Biochemist: The target is a lipoyl-binding domain-containing protein from Bacillaceae, and the binder is an antibody Fv with a heavy chain (HC) and a light chain (LC), each numbered straight along its sequence.
Target: MMEYEVFPKRWGNGQIITSPVKGSVVCIRVETGGKVLEQELIVMIREERGNVKQILTGTNGIVDKVSVKVGDKVVRGDVLLFIKEVL
Starting binder: VH: QVQLVQSGAEVKKPGSSVKVSCKASGGILSRLAISWVRQAPGQGLEWMGWILPIIGKTNYAQKFQGRVIITADESSNTAYMELNSLKSEDTAVYYCAKVHLDISELTGPATITPMDIWGQGTMVTVSS VL: DIVLTQTPLSLPVSLGDQASISCRSSQSLLNSDGNNLLHWYLQKPGQSPKLLIYKASNRASGVPDRFSGSGSGTDFTLKISRVEAEDLGVYFCSQSLGDFTFTFGAGTKLELK

Modelled complex:
Amino acid sequence: MMEYEVFPKRWGNGQIITSPVKGSVVCIRVETGGKVLEQELIVMIREERGNVKQILTGTNGIVDKVSVKVGDKVVRGDVLLFIKEVL
Amino acid sequence: QVQLVQSGAEVKKPGSSVKVSCKASGGILSRLAISWVRQAPGQGLEWMGWILPIIGKTNYAQKFQGRVIITADESSNTAYMELNSLKSEDTAVYYCAKVHLDISELTGPATITPMDIWGQGTMVTVSS
Amino acid sequence: DIVLTQTPLSLPVSLGDQASISCRSSQSLLNSDGNNLLHWYLQKPGQSPKLLIYKASNRASGVPDRFSGSGSGTDFTLKISRVEAEDLGVYFCSQSLGDFTFTFGAGTKLELK
């Protein structure tokens, strides 16, 4: 899990967004190069039991990389995207 | 579940280099964080560095800075660790391991937690 | 620069015994989220290390409940309630608090007396 303890320096000016659950990607609301705001919904993942988890950003920034597409299967801890923080 | 499959044992001469591979079988490398750890015979574990393949970002232990190069190749789904200017004290088993990236909440940035999946290890012997 | 000190370095046991292994850190491993970033691994002879306990007290998937971890800050303990033959090997504590760095304790060898 990328993190850092809530300390912003672990990734320089960016954040790694990971899947909190095992499931399938059902919605991606962002694209590489797109601007995002803190608490914006970025990805939705359907668990095997049918529940849908909503993944929000933890920061303002620009989406630098996206490693998944709709329909992909993921497990807990998989990297979904990287957000480069602005300011 | 992903498995990390490493390249085979190597025997090297002092002064040469070794490049160990770590293939992410049953997973996608760009969704992982990969760490490298070594263990000299009869000794403990020593962290060398790690890579975040999605962006190619690396972080190396100070001891290995300048001698180690960790890379990732998305097309082959394989991470690599290259150690240059080998000495006899570099004789060790080299492991790759998946670092678990976890969010305590359902939102926000990942945190780095333990290495939860380890490769089988690659013995590198440096002798004249 | 976080140093982990494990005691004992060797722990001879009989099968069925309780075992207790200590890990002491030179700095607090409690992060701002309230998590202790201290982890335990078991390395059986001839095998790769395997994660046992993460964040001081959480058992990894598939780890039997005879393993328990406790402690906070600088002092941590791994306990095995009833040692089985498959538990023999070297136990390492590890920390992940430092800026994207990891360190390991020297290891504790759990062996039959």
All structures and binding effects discussed here are computed predictions, not measurements. Take HC I to S at position 103, in CDR-H3. Does this mutant bind the target more tightly than the starting design?

Structural biologist: Yes, more tightly, by prediction. I103 lies against target T18. S103 hydrogen-bonds to T18 through its side chain, touches P20, and its backbone reaches R76. The pose also shifts, bringing HC L52 onto F82 and L101 onto I16. My inference is that a smaller side chain suits this spot. S103 enters the working design.

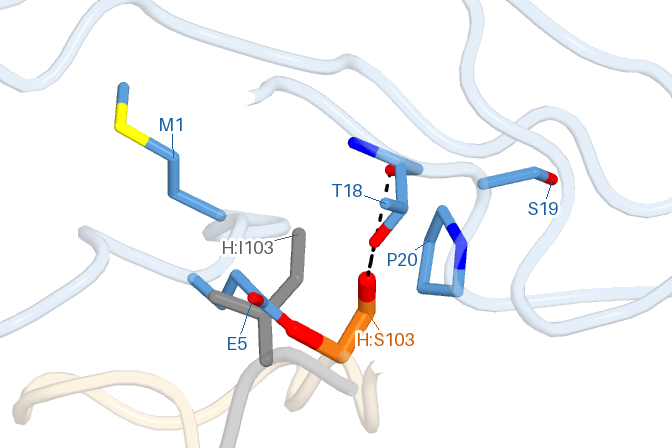
HC I103S beside target residues T18, S19 and P20, with the old side chain gray, the new one orange and the target's residues blue. In every panel, a dashed line is a polar contact in that particular model; the description keeps to bonds found in a majority of the models.

Biochemist: Next, four HC mutations together: L to R at position 52 in CDR-H2, and S to I at 103, L to N at 106 and P to Q at 109 in CDR-H3. How do they affect the bound state?

Structural biologist: It is strongly destabilised in the prediction. L52 sits against W11, I16 and F82, a greasy patch where a charged arginine would plausibly be unwelcome. But the mutant has no reliable modelled placement, so its contacts can't be read, and the four mutations can't be separated. The working design stands.

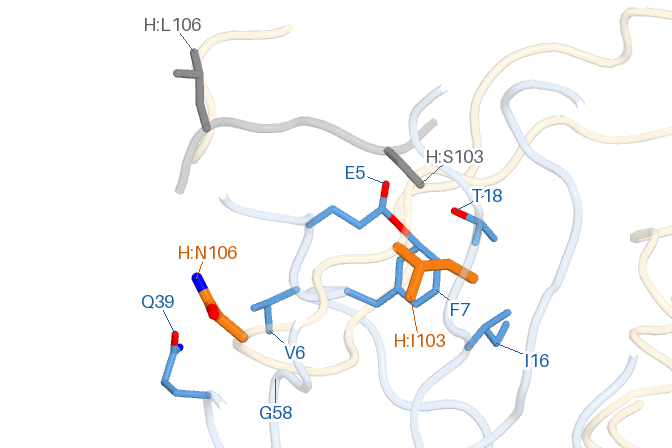
HC S103I and L106N, with the mutant laid onto the earlier design's pose, near target residues F7, I16, T18 and G58.

Biochemist: HC L to R at position 32, in CDR-H1. Does that mutant bind more tightly than the working design?

Structural biologist: No; predicted binding is much weaker. L32 only skims target D78 and V79, yet this single mutation leaves no dependable pose. I infer that a long, charged side chain is poorly tolerated in place of leucine here, although so slight a contact doesn't explain so large a loss. L32 stays.

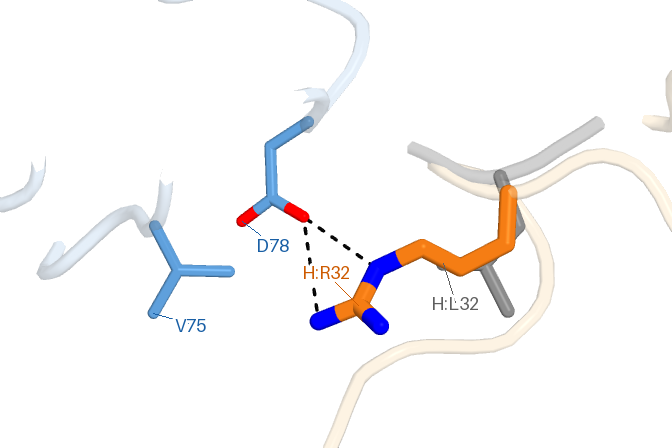
HC L32R near target residues V75 and D78.

Biochemist: Now three in HC: K to I at position 57 in CDR-H2, with S to E at 103 and P to I at 109 in CDR-H3. Is the mutant expected to keep, gain or lose binding?

Structural biologist: To lose it, and by a wide margin. In the working design K57 lies along W11, S103 hydrogen-bonds to T18, and P109 grazes P8. The model finds no trustworthy arrangement for the mutant, so which replacement does the harm stays open. None is carried forward.

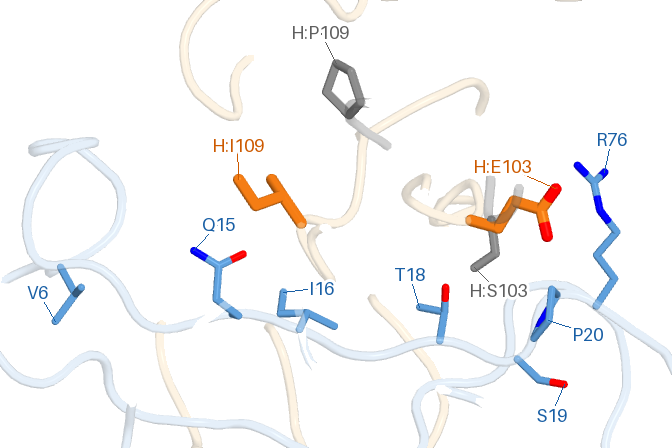
HC S103E and P109I near target residues Q15, T18, P20 and R76.

Biochemist: HC S to G at position 103 alone. Does it improve, impair or maintain binding?

Structural biologist: It likely maintains it. G103 loses the serine's hydrogen bonds to T18 and its contact with P20, keeping only light touches on T18 and R76. Since the prediction hardly changes, I infer that those hydrogen bonds add little, and that being small matters more at this position. With no gain, S103 remains.

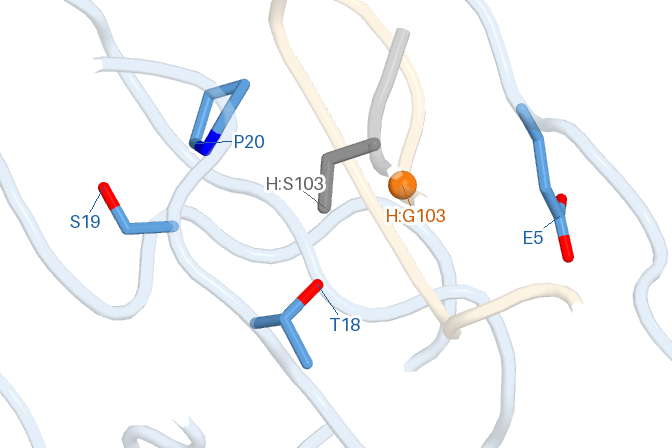
HC S103G near target residues T18, S19 and P20.

Biochemist: HC I to L at position 54, in CDR-H2. Does this mutant bind more tightly than the working design?

Structural biologist: Yes, more tightly, in the prediction. Both side chains lie against K65, S67 and L81. Leucine gives up V79, while neighbouring HC I55 gains K65. The two residues are equally greasy and similar in size, so the contacts don't clearly explain the gain. L54 joins the working design.

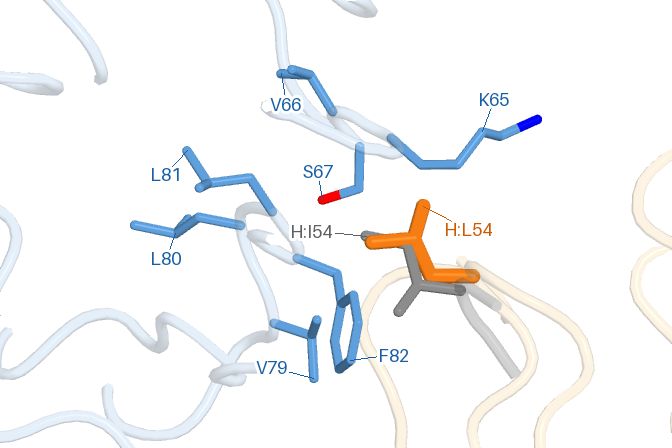
HC I54L among target residues K65, S67, V79 and L81.

Biochemist: HC L to F at position 52, also in CDR-H2. What happens to the bound state?

Structural biologist: It is predicted to be strongly destabilised. F52 still meets W11, I16 and V79 but loses F82. Both residues are hydrophobic, so greasiness isn't the issue; I infer that the larger aromatic ring fits this pocket poorly. L52 stays.

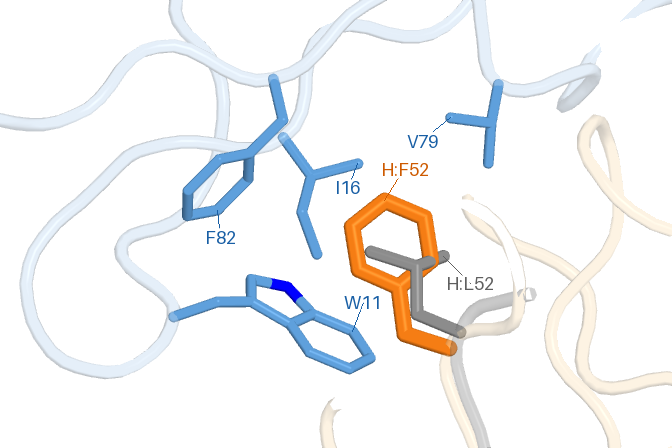
HC L52F among target residues W11, I16, V79 and F82.

Biochemist: Four HC mutations: S to L at position 30 in CDR-H1, I to M at 55 in CDR-H2, and L to H at 101 and S to I at 104 in CDR-H3. Is binding tighter than in the working design?

Structural biologist: No; it is predicted to be much weaker. L101 rests on I16 and T18 and I55 on K65 and F82, while S30 and S104 have only glancing contacts. Polar histidine may suit the L101 site badly, but the mutant has no dependable pose and the mutations were never separated. The working design is unchanged.

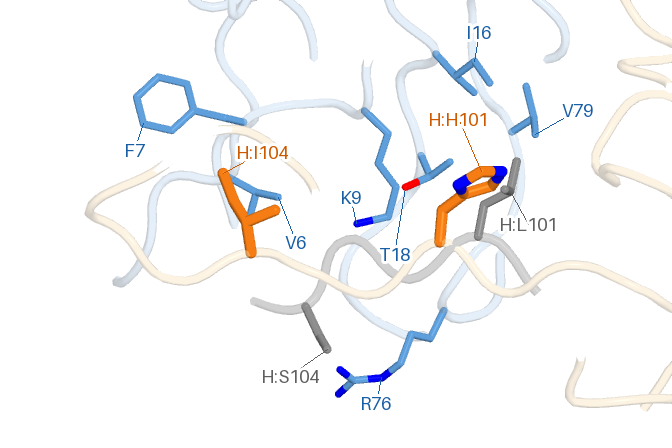
HC L101H and S104I near target residues F7, I16, T18 and R76.

Biochemist: Turning to LC, D to K at position 99 in CDR-L3. Should it keep, gain or lose binding?

Structural biologist: Lose it, according to the prediction. Neither residue holds a steady target contact, but the pose shifts and HC L52 gives up F82. Swapping a negative charge for a positive one near the target's basic K9 and R10 is a plausible cause, though only an inference. D99 stays.

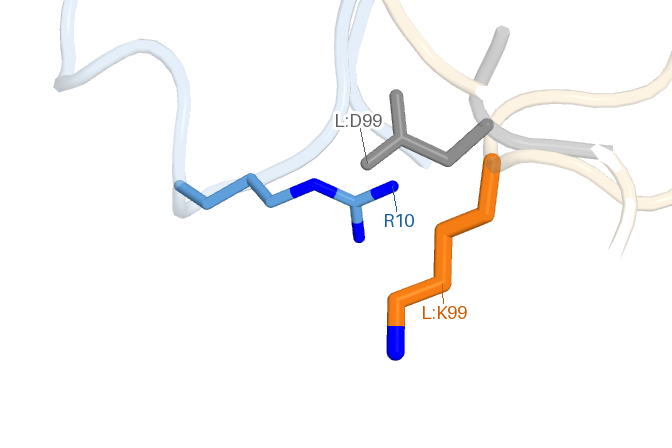
LC D99K near target residue R10.

Biochemist: Four mutations in CDR-H3 of HC: H to F at position 100, D to E at 102, P to V at 109 and M to L at 115. Do they improve, impair or maintain binding?

Structural biologist: They likely improve it. F100 covers G77 as well as R76, E102 preserves the salt bridge with R76, and V109 settles on Q15. L115, like M115, has no steady target contact. HC A110 gains T18, while R31 loses V68. The extra nonpolar contact may help, but the credit belongs to the group. All four are carried forward.

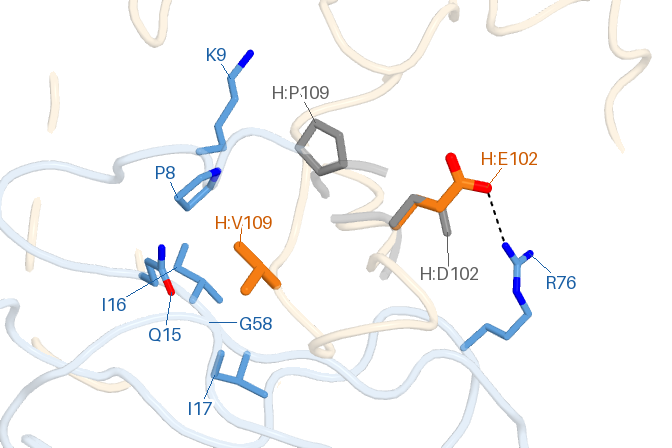
HC P109V and D102E, with the old binder laid onto the new pose, near target residues K9, Q15, I16 and R76.

Biochemist: HC L to R at position 106, in CDR-H3. Does the mutant bind more tightly?

Structural biologist: No, just as tightly, by prediction. L106 brushes L56; R106 brushes L56 and Q54, and neighbouring E105 gains V21. With such light contact on either side of the change, I infer that this position is permissive. L106 is retained.

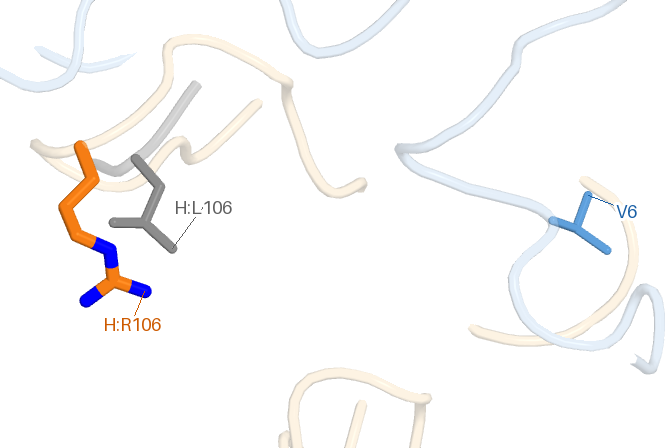
HC L106R near target residue V6.

Biochemist: LC G to D at position 98, in CDR-L3. How would you characterise the impact on the bound state?

Structural biologist: It is predicted to be essentially unaltered. Neither glycine nor aspartate steadily touches the target, which fits the lack of effect. G98 stays.

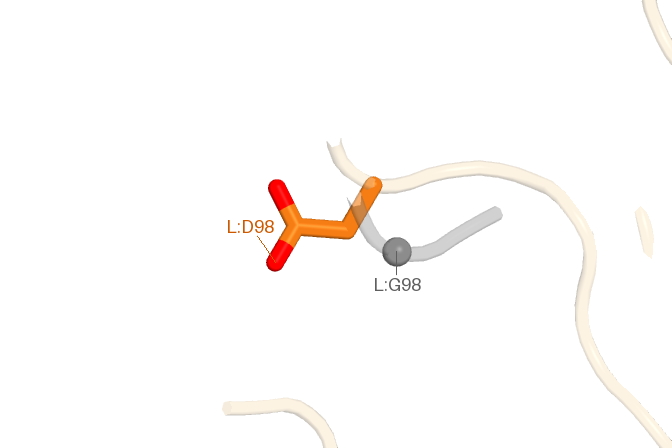
LC G98D, with no target residue close enough to be drawn.

Biochemist: Three HC mutations: S to T at position 30 and R to Y at 31 in CDR-H1, plus S to A at 103 in CDR-H3. Does this mutant bind more tightly than the working design?

Structural biologist: Yes, it is predicted to bind more tightly. R31 forms salt bridges with D72 and D78. Y31 gives those up, lies against S67, V68 and D78, and keeps a hydrogen bond to D72. T30 grazes S67 and V79 as S30 does. A103 loses the side-chain hydrogen bonds but rests on T18 and P20. Elsewhere, HC L106 settles on L56 and the backbone of E105 bonds to K53. Aromatic contact may outweigh the lost charge pairs, but the three aren't separated. All enter the working design.

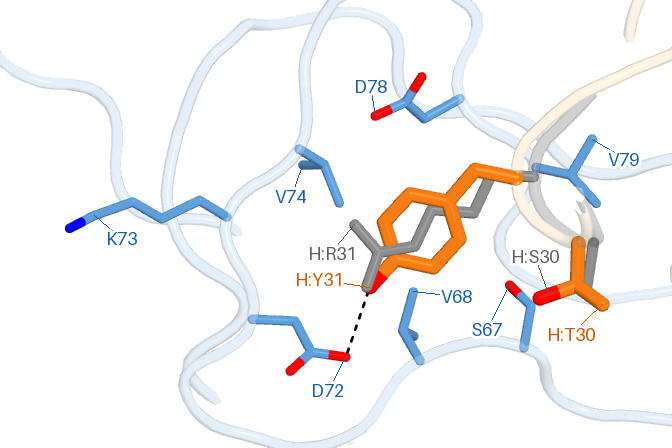
HC R31Y and S30T near target residues S67, V68, D72, D78 and V79.

Biochemist: LC L to Y at position 97, in CDR-L3. Would you expect it to keep, gain or lose binding?

Structural biologist: To keep it. L97 merely brushes F7, and Y97 has no steady contact, so little is at stake in the model. L97 remains.

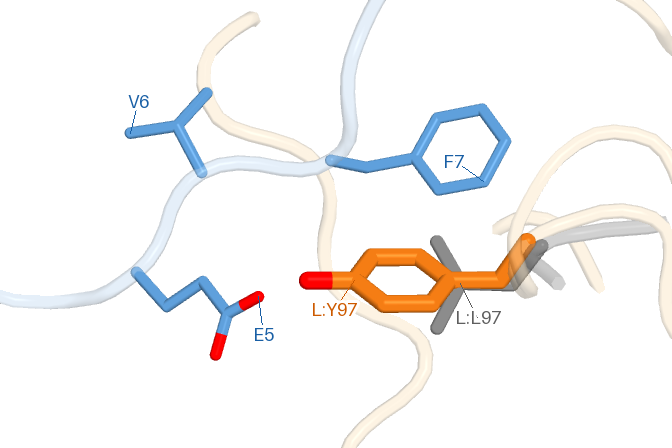
LC L97Y near target residues E5, V6 and F7.

Biochemist: Two mutations in HC, Y to T at position 31 and S to I at 104, with two in CDR-L1 of LC, S to N at 28 and L to N at 30. Do they improve, impair or maintain binding?

Structural biologist: They likely impair it. T31 keeps D78 and the backbone pairing with V79 but loses S67, V68 and the hydrogen bond to D72. The contacts of HC A103 with T18, E105 with K53 and L106 with L56 also weaken. The LC positions don't steadily touch the target. Losing tyrosine's broad surface is a reasonable suspect, not an isolated cause. The working design stands.

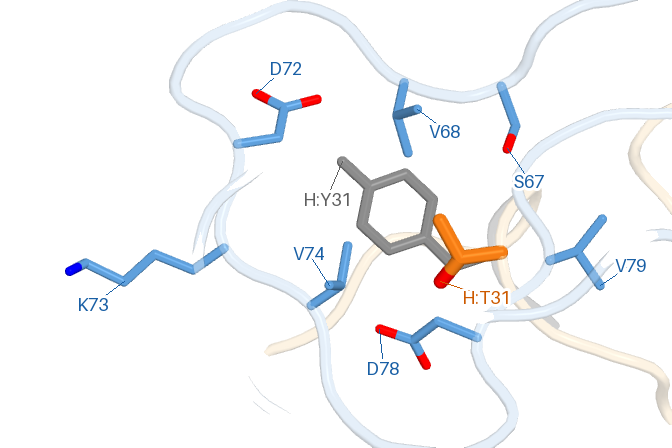
HC Y31T near target residues S67, V68, D72, D78 and V79.

Biochemist: HC L to Q at position 106. Is this one tighter than the working design?

Structural biologist: No, just as tight, by prediction. Q106 loses the side-chain contact with L56 but keeps the backbone pairing with it. As with arginine here, I infer that the side chain matters little. L106 stays.

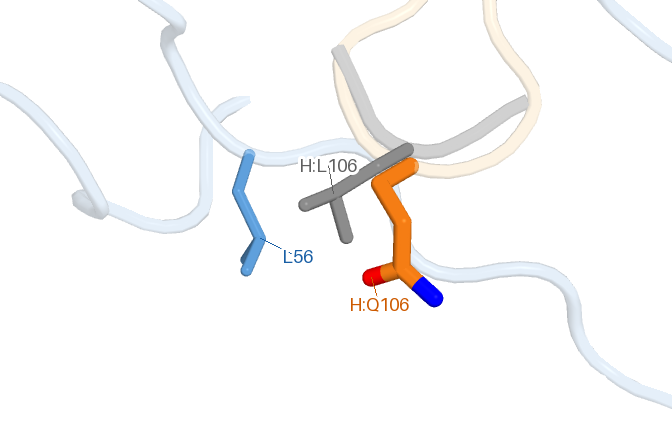
HC L106Q near target residue L56.

Biochemist: HC L to D at position 54, with LC S to Y at 32 in CDR-L1 and D to M at 99 in CDR-L3. What is the effect on the bound state?

Structural biologist: It is destabilised, in the prediction. D54 gains a salt bridge with K65 and a hydrogen bond to S67 but drops L81. LC Y32 reaches E3, and M99 reaches F7 and P8. HC Y31 loses S67, and L106 loses L56. New contacts evidently don't guarantee a better prediction; burying a charge at 54 may cost more than it returns, though the mutations are not separated. None is kept.

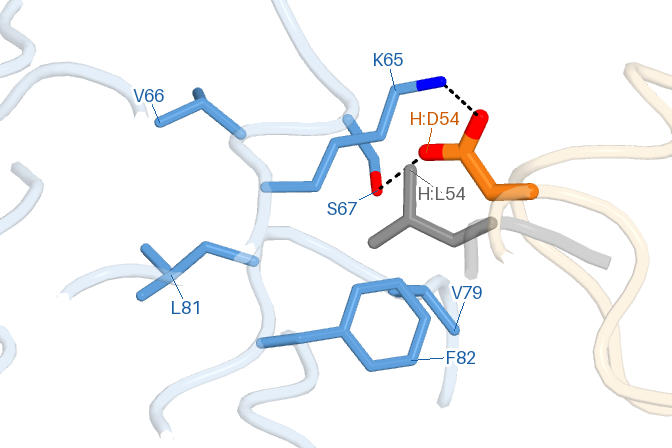
HC L54D among target residues K65, S67, L81 and F82.

Biochemist: HC G to E at position 108, in CDR-H3. Does that mutant bind more tightly?

Structural biologist: No; predicted binding is weaker. G108 pairs backbone to backbone with T18, and E108 has no steady target contact. The pose shifts, A103 leaves T18, and E105 loses both its links to K53. I infer that a bulky, charged side chain is hard to fit where glycine has none. G108 stays.

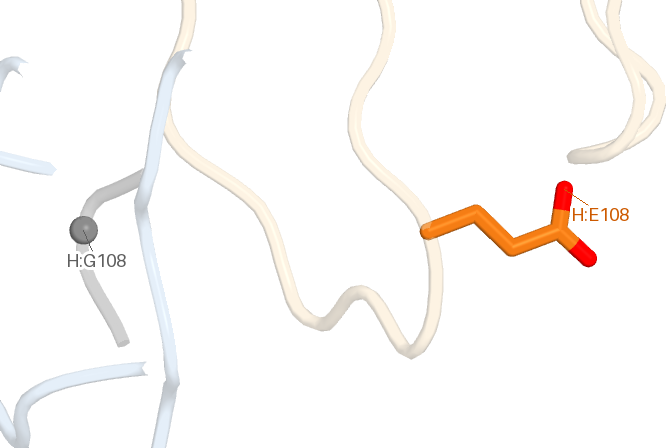
HC G108E, with the old binder laid onto the new pose and no target residue close enough to be drawn.

Biochemist: Which design is the overall best, then?

Structural biologist: The working design that took in T30, Y31 and A103, on top of L54, F100, E102, V109 and L115, all in HC. LC is unchanged from the start. It is predicted to bind far more strongly than the starting design.
Final binder: VH: QVQLVQSGAEVKKPGSSVKVSCKASGGILTYLAISWVRQAPGQGLEWMGWILPLIGKTNYAQKFQGRVIITADESSNTAYMELNSLKSEDTAVYYCAKVFLEASELTGVATITPLDIWGQGTMVTVSS VL: DIVLTQTPLSLPVSLGDQASISCRSSQSLLNSDGNNLLHWYLQKPGQSPKLLIYKASNRASGVPDRFSGSGSGTDFTLKISRVEAEDLGVYFCSQSLGDFTFTFGAGTKLELK

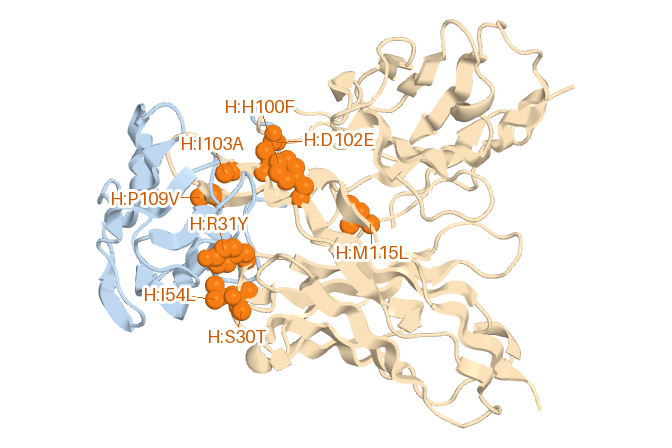
The whole final complex, with the target pale blue, the binder pale orange and the side chains that differ from the start as orange spheres.

Biochemist: What does this target want from a binder?

Structural biologist: The predictions favor a greasy HC centre. W50, L52 and K57, with LC F100, gather around target W11. Position 52 wants leucine: phenylalanine alone is much worse, and arginine appears only in a failed group. Position 54 favors leucine over isoleucine; aspartate fares badly in company, despite pairing with K65.

In CDR-H3, position 103 wants something small: serine beats isoleucine, glycine matches serine, and alanine belongs to a winning group. Keep G108 for its backbone pairing with T18, and an acid at 102 to face R76. E105 offers a similar charge match to K53. Position 106 accepts arginine or glutamine.

In CDR-H1, tyrosine at 31 looks favorable beside S67, V68 and D72, though only grouped mutations support that. Avoid arginine at 32, and lysine at LC 99. LC 97 and 98 tolerate the changes tried, so they offer little leverage.